The target is a bacterial aspartate ammonia-lyase, or possibly one domain of it: MANTSTTGAAGEHYVMCQLLRRGLIAALAPTGVPNADIIVTDEIGDKLCAVQVKTRLKPGSDKGWHMSVKHERIISPNIYYCFVGFETQPPGCWIMPSDVVADVLKRSHAHWLAQPGKNGQAHKENDMRRLCESYDHENFLPEFSLGWLDPYKDRWDLLEAATKE

The starting binder is a 123-residue nanobody: QVQLQESGGGLVQAGGSLRLSCAASERLSRLKVVGWFRQAPGREREFLAQINLSVDYTYYAESVKDRTTISRDNAKNTVYLEMNNLNADDTGIYFCAAARFPPRLTPGTPDYWGQGTQVTVSS

Modelled complex:
């Protein structure tokens, strides 16, 4: 079985590498810090942002990352996600504001609940969420069709801007 | 509550160009996306173009992408649509639209709509 803790650590270290190469000061968050894997600042240290890293080795059938209901509620101008995909070389990385992620998770789950399930049975509420590269099968959420992540691909500049005034 | 005001419409000859403006009543930074739709008589509103303001990324409808440009001026709180090589099928009412979410506009997703500006292309 793949070791999920080492997969997550690999993603975090990949993001750390990318941030440091770009001249940002970045550190892994201490144990117990909520909603952050990495703390990022510029050389002055006056403004910080927090980054959560979500990592996959393979995209799966829905080309997504595991999320949970709590991510619908994490909304802050100082919190970003880095979604990492190791299925390509170099790895794919998408830098996304927390409010965009929260909105997609909320809308996609609500739509899924409203669809008939297997054999027409109603879907049951649960805490699982997926951040996917596409939600556009059968006109499902066309505003998140394939390519909707393109604005966020390799956008390390969003983190640079977040650490400056 | 955001108000959007379009300007720049009117009569244009076929093969000509136009530039529409959409002025917002507040800073563009408070919006996620601003875009343009058009509506020909008897037809539904058709998406043309949008700009995702926080990430400075543009999307265009396939039917117009080779002759259309969307841009912005943050100092004037204004988004522009330029269209070239107009033809009679471009006649209609052009609407500015904006949303705080989601990142891509469809006819049902804008939080705010302008009143529209008429564009008429003569042959």
């Amino acid at each position: 079985m793949a070791n999920t803790s080492t997969t997550g650590a690999a993603g975090e270290h990949y993001v750390m590498c990318q941030l440091l190469r770009r001249g940002l000061i970045a550190a892994l968050a201490p144990t117990g810090v909520p909603n952050a894997d990495i703390i990022v600042t510029d050389e002055i240290g006056d403004k910080l942002c927090a980054v959560q890293v979500k990592t996959r080795l393979k995209p799966g059938s829905d080309k997504g990352w595991h999320m949970s209901v709590k991510h619908e509620r994490i909304i802050s101008p100082n919190i970003y996600y880095c979604f990492v995909g190791f299925e390509t070389q170099p790895p794919g990385c998408w830098i996304m504001p927390s409010d965009v992620v929260a909105d997609v998770l909320k809308r996609s789950h609500a739509h899924w609940l409203a669809q008939p399930g297997k054999n027409g049975q109603a879907h049951k509420e649960n805490d699982m969420r997926r951040l996917c590269e596409s939600y556009d099968h059968e006109n499902f959420l066309p505003e998140f069709s394939l390519g909707w992540l393109d604005p966020y691909k390799d956008r390390w500049d969003l983190l640079e801007a977040a650490t400056k005034e | 509550q955001v108000q959007l005001q379009e300007s720049g419409g009117g009569l244009v000859q076929a093969g000509g160009s136009l530039r529409l403006s959409c002025a917002a009543s507040e800073r563009l930074s408070r919006l996620k996306v601003v875009g343009w739709f058009r509506q020909a008589p008897g037809r539904e509103r058709e998406f043309l173009a949008q700009i995702n303001l926080s990430v400075d990324y543009t999307y265009y409808a396939e039917s117009v992408k080779d002759r259309t440009t969307i841009s912005r001026d943050n100092a004037k709180n204004t988004v522009y649509l330029e269209m070239n090589n107009l033809n009679a099928d471009d006649t209609g009412i052009y609407f500015c639209a904006a949303a705080r979410f989601p990142p891509r506009l469809t006819p049902g997703t804008p939080d705010y709509w302008g009143q529209g500006t008429q564009v008429t292309v003569s042959s």

The site on the target combines a helical stretch (Asp99, Val100, Asp103, Arg107), a loop from Pro142 to Gly147, and a largely hydrophobic patch around Trp148, Pro151, Tyr152 and Leu158. The binder meets it with Lys32 in CDR1, Val55, Tyr57 and Tyr59 in CDR2, and Phe101, Pro103 and Thr109 in CDR3. Numbering runs sequentially along each chain, with no antibody scheme applied.

Every structure and outcome here is computed, and none is measured. Each step makes substitutions in the reference, the best design so far, and is judged against it.

With the starting design as the baseline, Lys32Tyr lowers predicted affinity for the target. Lys32 forms a salt bridge with the target's Asp99, and the tyrosine variant has no reliable pose. A neutral ring cannot replace that charge pairing, which is the likely problem.

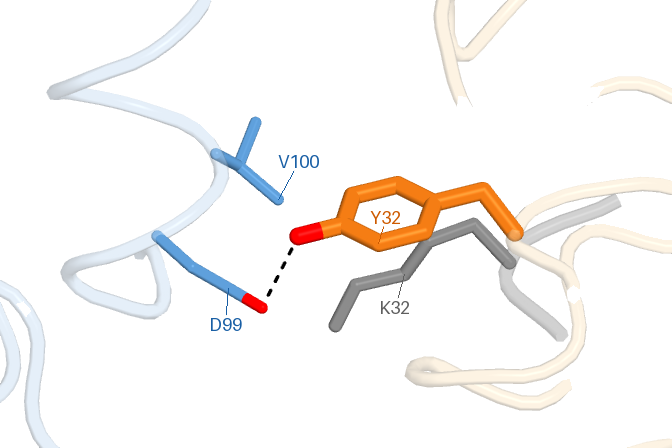
Lys32Tyr near Asp99 and Val100, with the old side chain in gray, the new one in orange and target residues in blue. In every panel, a dashed line is a polar contact in that particular model; the text follows the consensus of the predictions, so the two can differ.

Next comes Pro103Arg, and this variant is predicted to bind worse. The CDR3 proline rests against the target's Phe144 and Trp148, while with arginine the model cannot place the binder confidently. A long, charged side chain may fit poorly against these rings.

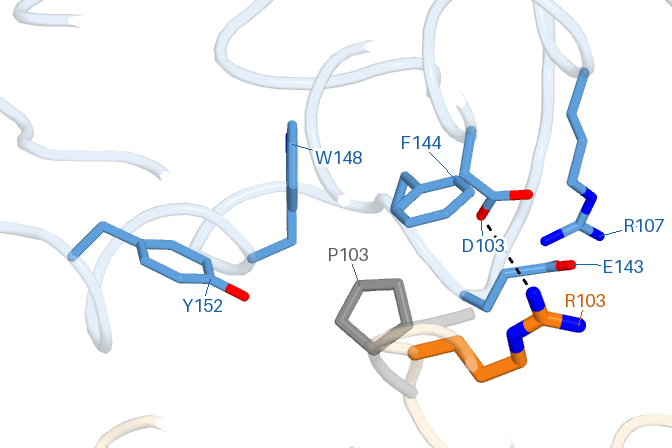
Pro103Arg with target residues including Glu143, Phe144 and Trp148.

Arg100Lys is worth a look, because it doesn't move predicted binding. Neither side chain at this CDR3 position keeps a consistent contact with the target, and the positive charge is preserved. The reference keeps arginine.

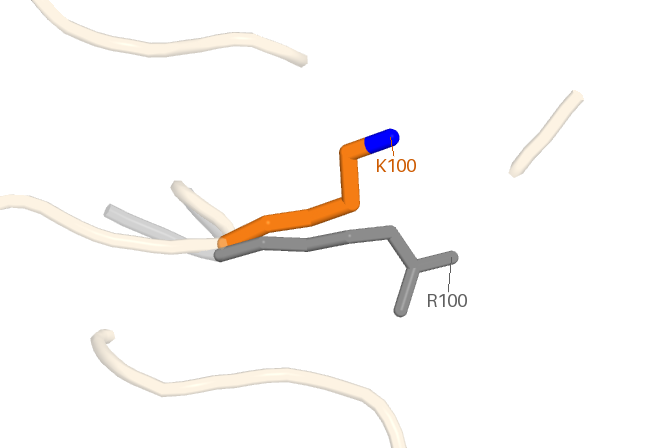
Arg100Lys, with no target residue close enough to draw.

With Thr109Ser, the modelled complex holds about as well as before. Threonine leans on the target's Glu143, and serine, a methyl group smaller, loses steady touch with it. That contact seems to contribute little, and Thr109 stays.

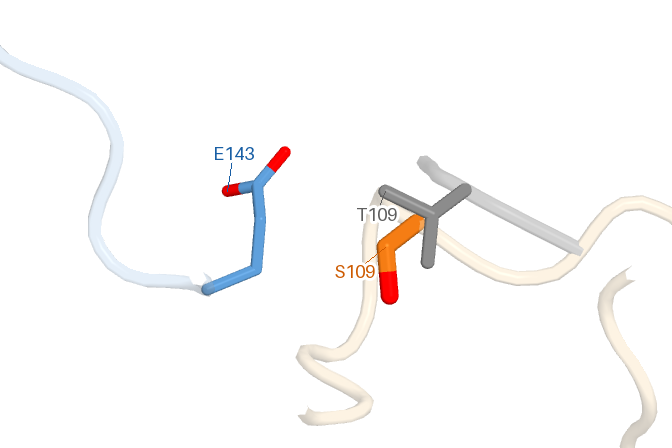
Thr109Ser beside the target's Glu143.

Against the same reference, Phe101Glu sharply lowers predicted affinity. The CDR3 ring lies against the target's Asp103, and the glutamate variant yields no dependable pose. It plausibly pays twice, giving up a broad packing surface and bringing negative charge toward Asp99 and Asp103.

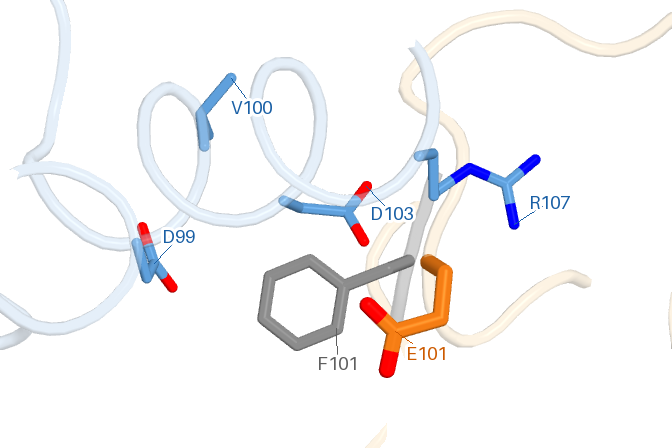
Phe101Glu with the target's Asp99, Val100, Asp103 and Arg107.

Here's the deal with Tyr59Thr: it is predicted to bind far better, and it becomes the reference. The tyrosine sits against the target's Pro151, while threonine makes no lasting contact, so the gains appear elsewhere. The binder's Asn52 now hydrogen-bonds to Tyr152, its Phe101 backbone to Arg107, and its Arg104 to the backbone of Ser145, although Pro103 leaves Trp148. Removing the bulky ring may let the whole binder settle more comfortably.

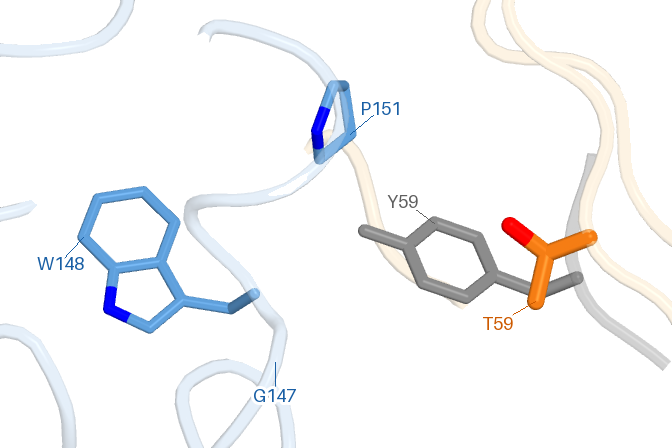
Tyr59Thr near the target's Gly147, Trp148 and Pro151.

The pairing of Val55Phe and Pro102Arg greatly impairs predicted binding. In the reference, Val55 nestles against the target's Tyr152 and Leu158 and makes a backbone hydrogen bond to Arg155, while Pro102 meets Glu143 and Phe144. The variant has no trustworthy pose. Both substitutions add bulk at occupied spots, so crowding is plausible, but either could be responsible.

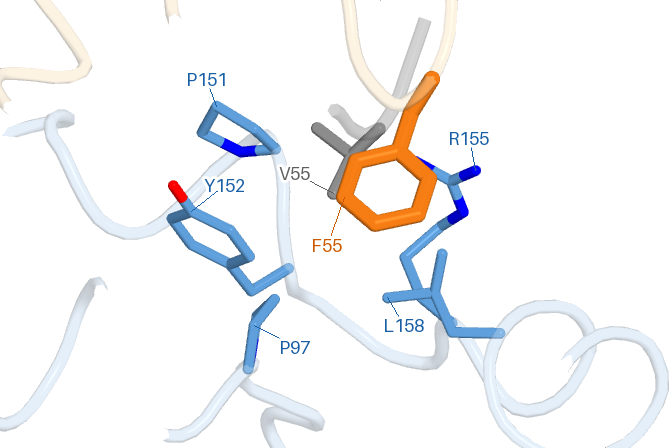
Val55Phe, with the variant laid onto the earlier design's pose, near the target's Pro97, Pro151, Tyr152, Arg155 and Leu158.

Owing to Asn52Asp and Arg104Lys together, the modelled complex weakens. Asn52 hydrogen-bonds to the target's Tyr152, whereas aspartate only grazes it and Pro151. Arg104 lies along Glu143 and bonds to both the side chain and backbone of Ser145, and lysine keeps only the side-chain bond. The Phe101 backbone also lets go of Arg107. With losses in both loops, this step cannot apportion the blame.

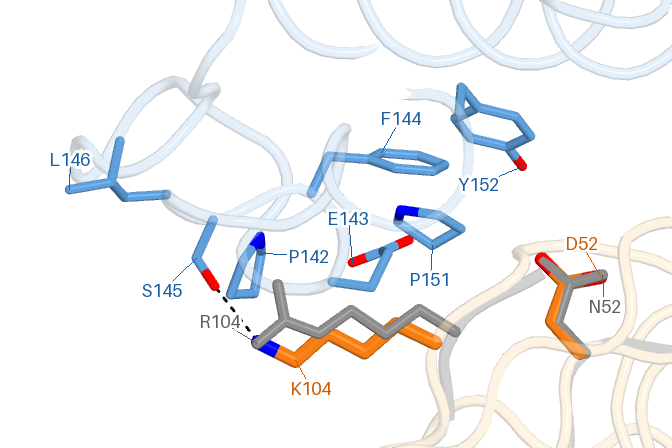
Asn52Asp and Arg104Lys with target residues including Glu143, Ser145, Pro151 and Tyr152.

Taken alone, Arg104Lys lowers predicted affinity relative to the reference. Lysine retains the packing against the target's Glu143 and the hydrogen bond to the Ser145 side chain, but misses the Ser145 backbone. In this loop, arginine's branched tip seems better able to reach both. The previous step's decline therefore need not have come from Asn52Asp.

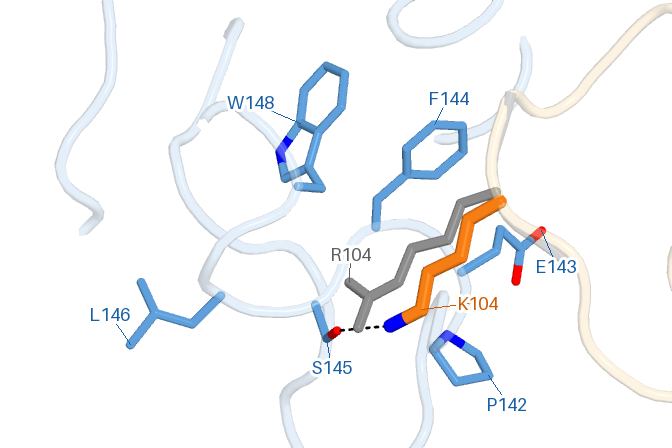
Arg104Lys along the target's Pro142 to Leu146 and Trp148.

Arg100Lys returns, now alongside Thr59, and the variant is predicted to bind worse. Again neither residue holds a steady target contact, but the neighbors shift. Phe101 trades its packing on the target's Asp99 and its backbone bond to Arg107 for packing on Val104 and Arg107. The binder's Arg104 leaves Glu143, and Val55 picks up Pro151. The effect looks indirect, and it shows that a substitution harmless in one design can cost something in another.

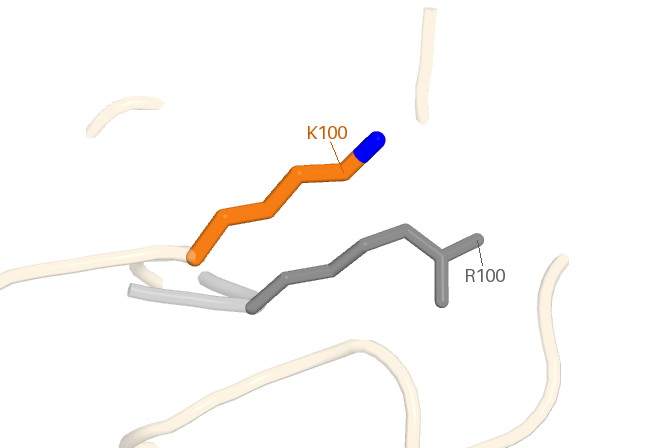
Arg100Lys, with no target residue within drawing range.

Arg104Glu merits a look, because it impairs predicted binding. Glutamate gives up arginine's hydrogen bonds to the target's Ser145 and merely brushes Glu143 and Trp148. Its side chain is a poor hydrogen-bond donor, and Glu143 probably repels it. A new contact between Val55 and the target's Pro151 does not make up the difference.

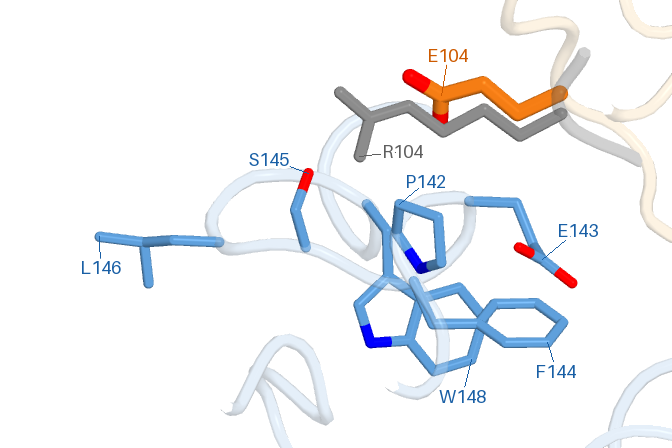
Arg104Glu with target residues including Glu143, Ser145 and Trp148.

Owing to Phe101Arg, the predicted complex weakens. Phenylalanine covers the target's Asp99 and Asp103, with its backbone bonded to Arg107. Arginine keeps only the Asp103 contact and brings its positive charge close to Arg107. Nearby, Pro102 moves from Glu143 and Phe144 to Val100, and Arg104 loses the Ser145 backbone. Both charges have now fared poorly at position 101, suggesting that this helix of mixed charge prefers a neutral partner.

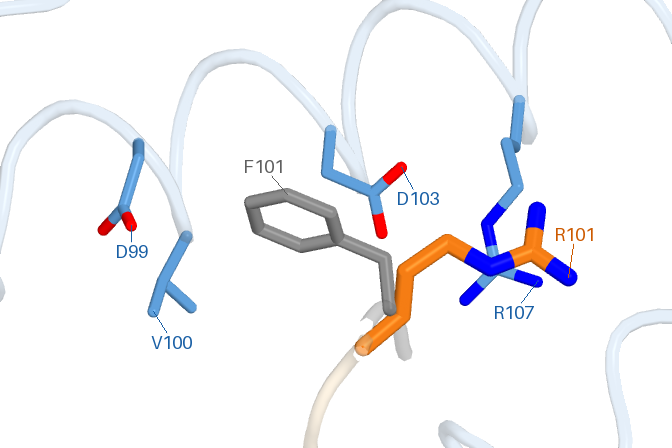
Phe101Arg facing the target's Asp99, Val100, Asp103 and Arg107.

With the reference as the baseline, Val55Ala plus Pro103Ile lowers predicted affinity by a wide margin, leaving the pose uncertain. Alanine would fill less of the space that valine occupies against the target's Tyr152 and Leu158. Isoleucine adds branched bulk where proline only skims Val100, Phe144 and Tyr152. Either change could do the damage.

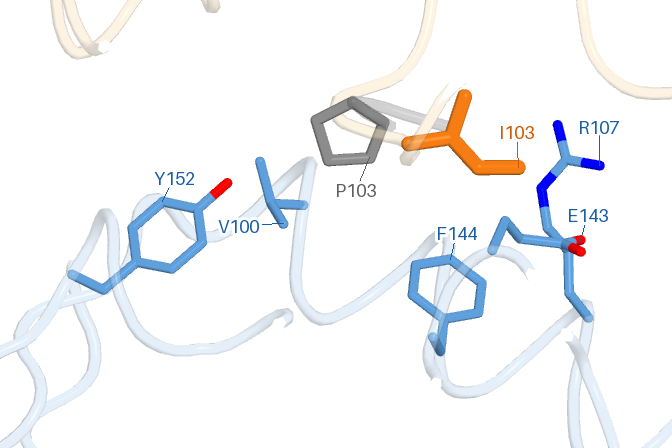
Pro103Ile, with the variant laid onto the earlier design's pose, near the target's Val100, Arg107, Glu143, Phe144 and Tyr152.

As for Pro103Leu on its own, this variant is predicted to bind far worse. Leucine presses on the target's Glu143 in place of proline's light contacts, and Pro102 loses its own contact there while gaining Val100. Phe101 comes to rest on Arg107 but loses Asp99 and its backbone hydrogen bond. Together with the arginine result, this suggests that a larger side chain at 103 disturbs how CDR3 sits.

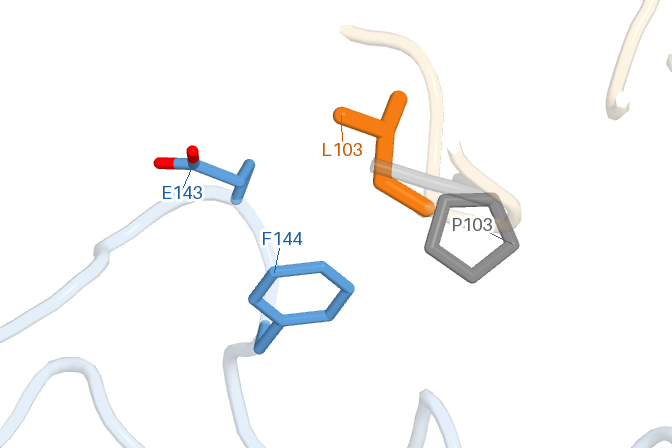
Pro103Leu, with the old binder laid onto the new pose, beside the target's Glu143 and Phe144.

Lys32Tyr is worth another look in the Thr59 design, where it severely impairs predicted binding. The salt bridge to the target's Asp99 is again removed, and again no convincing pose emerges. The same pattern in two backgrounds strengthens the case that this charge pair helps anchor the binder.

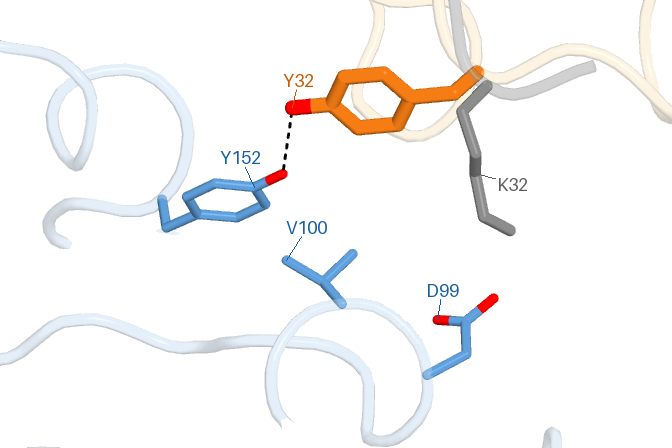
Lys32Tyr near the target's Asp99, Val100 and Tyr152.

Owing to Pro102Gly, the modelled complex strengthens, and this design becomes the reference. Proline lies against the target's Glu143 and Phe144, while glycine has only glancing contact with Asp103, Arg107 and Phe144. Pro103 regains Trp148 and Val55 reaches Pro151. However, Phe101 loses Asp99 and its bond to Arg107, and Arg104 loses the Ser145 backbone. These contacts don't clearly explain the gain, though glycine's flexibility may relieve strain in the loop.

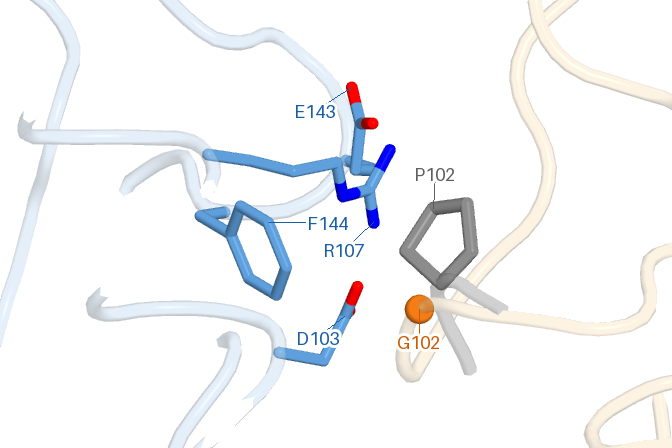
Pro102Gly among the target's Asp103, Arg107, Glu143 and Phe144.

With that design as the baseline, Pro103Gly plus Arg104Lys greatly raises predicted affinity, and both are carried forward. Glycine only lightly touches the target's Glu143, Phe144 and Trp148, where proline sat firmly. Lys104 keeps arginine's packing on Glu143 and Trp148 and its hydrogen bond to Ser145. It also adds a backbone-to-backbone hydrogen bond with Glu143 and a bond to the backbone of Leu146. Phe101 moves from Asp103 to Arg107 and Glu143, and Lys32 gains Val100.

Lysine was unfavorable at 104 when two prolines preceded it. Two glycines may let it lie closer along the target's loop, but neither substitution is tested alone in this background, so the credit belongs to the pair.

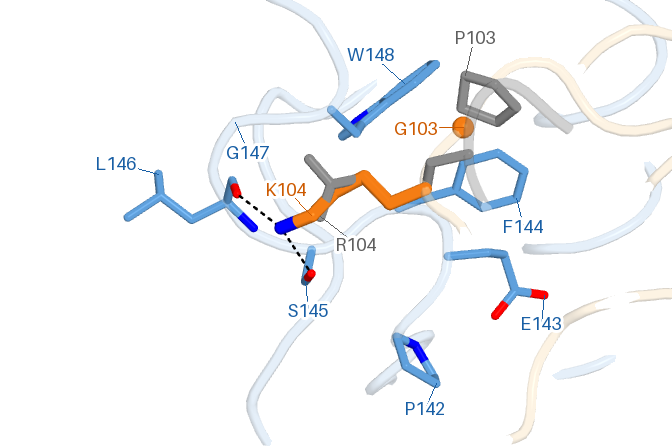
Pro103Gly and Arg104Lys along the target's Pro142 to Trp148.

Here's how the Arg100Gln variant fares: it is predicted to bind about the same. Arginine and glutamine both sit at the fringe of the target's Asp103 and Arg107, so the charge seems dispensable in this design. The reference keeps Arg100.

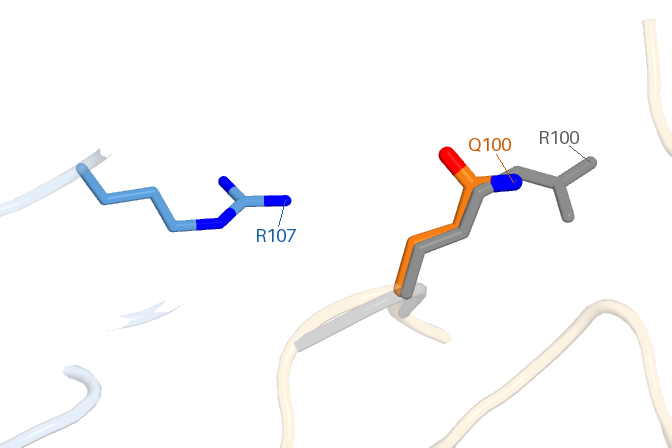
Arg100Gln near the target's Arg107.

The best design overall carries Tyr59Thr, Pro102Gly, Pro103Gly and Arg104Lys. It has a confidently modelled interface and is predicted to bind far better than the start: QVQLQESGGGLVQAGGSLRLSCAASERLSRLKVVGWFRQAPGREREFLAQINLSVDYTTYAESVKDRTTISRDNAKNTVYLEMNNLNADDTGIYFCAAARFGGKLTPGTPDYWGQGTQVTVSS

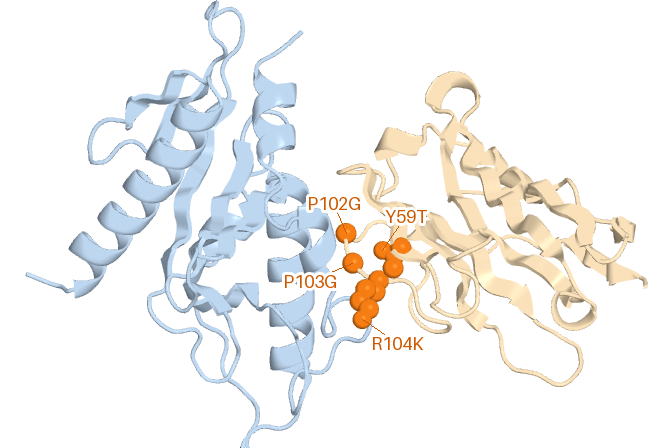
The whole final complex, with the target in pale blue, the binder in pale orange and the side chains that differ from the start as orange spheres.

So what does this target want? The predictions favor lysine at binder position 32 to pair with the target's Asp99, and a neutral ring at 101, which ends up against Arg107, Glu143 and Phe144. In CDR2, they favor a design with Asn52 bonding to Tyr152, Tyr57 lying on Asp150 and Pro151, and Val55 tucked among Pro97, Pro151, Tyr152 and Leu158 with its backbone bonded to Arg155. Positions 52 and 55 were only changed alongside others and 57 was never varied, so those preferences are less certain.

The predictions also favor less bulk in places: threonine over tyrosine at 59, and glycines at 102 and 103, with the Gly102 backbone bonding to the target's Tyr152. Position 104 needs a positive hydrogen-bond donor for the loop from Glu143 to Leu146, with arginine preferred after the prolines and lysine working well after the glycines. Position 109 appears to tolerate serine, while tolerance at 100 depends on the design. The changes to avoid are tyrosine at 32, either charge at 101, large side chains at 103 and an acid at 104.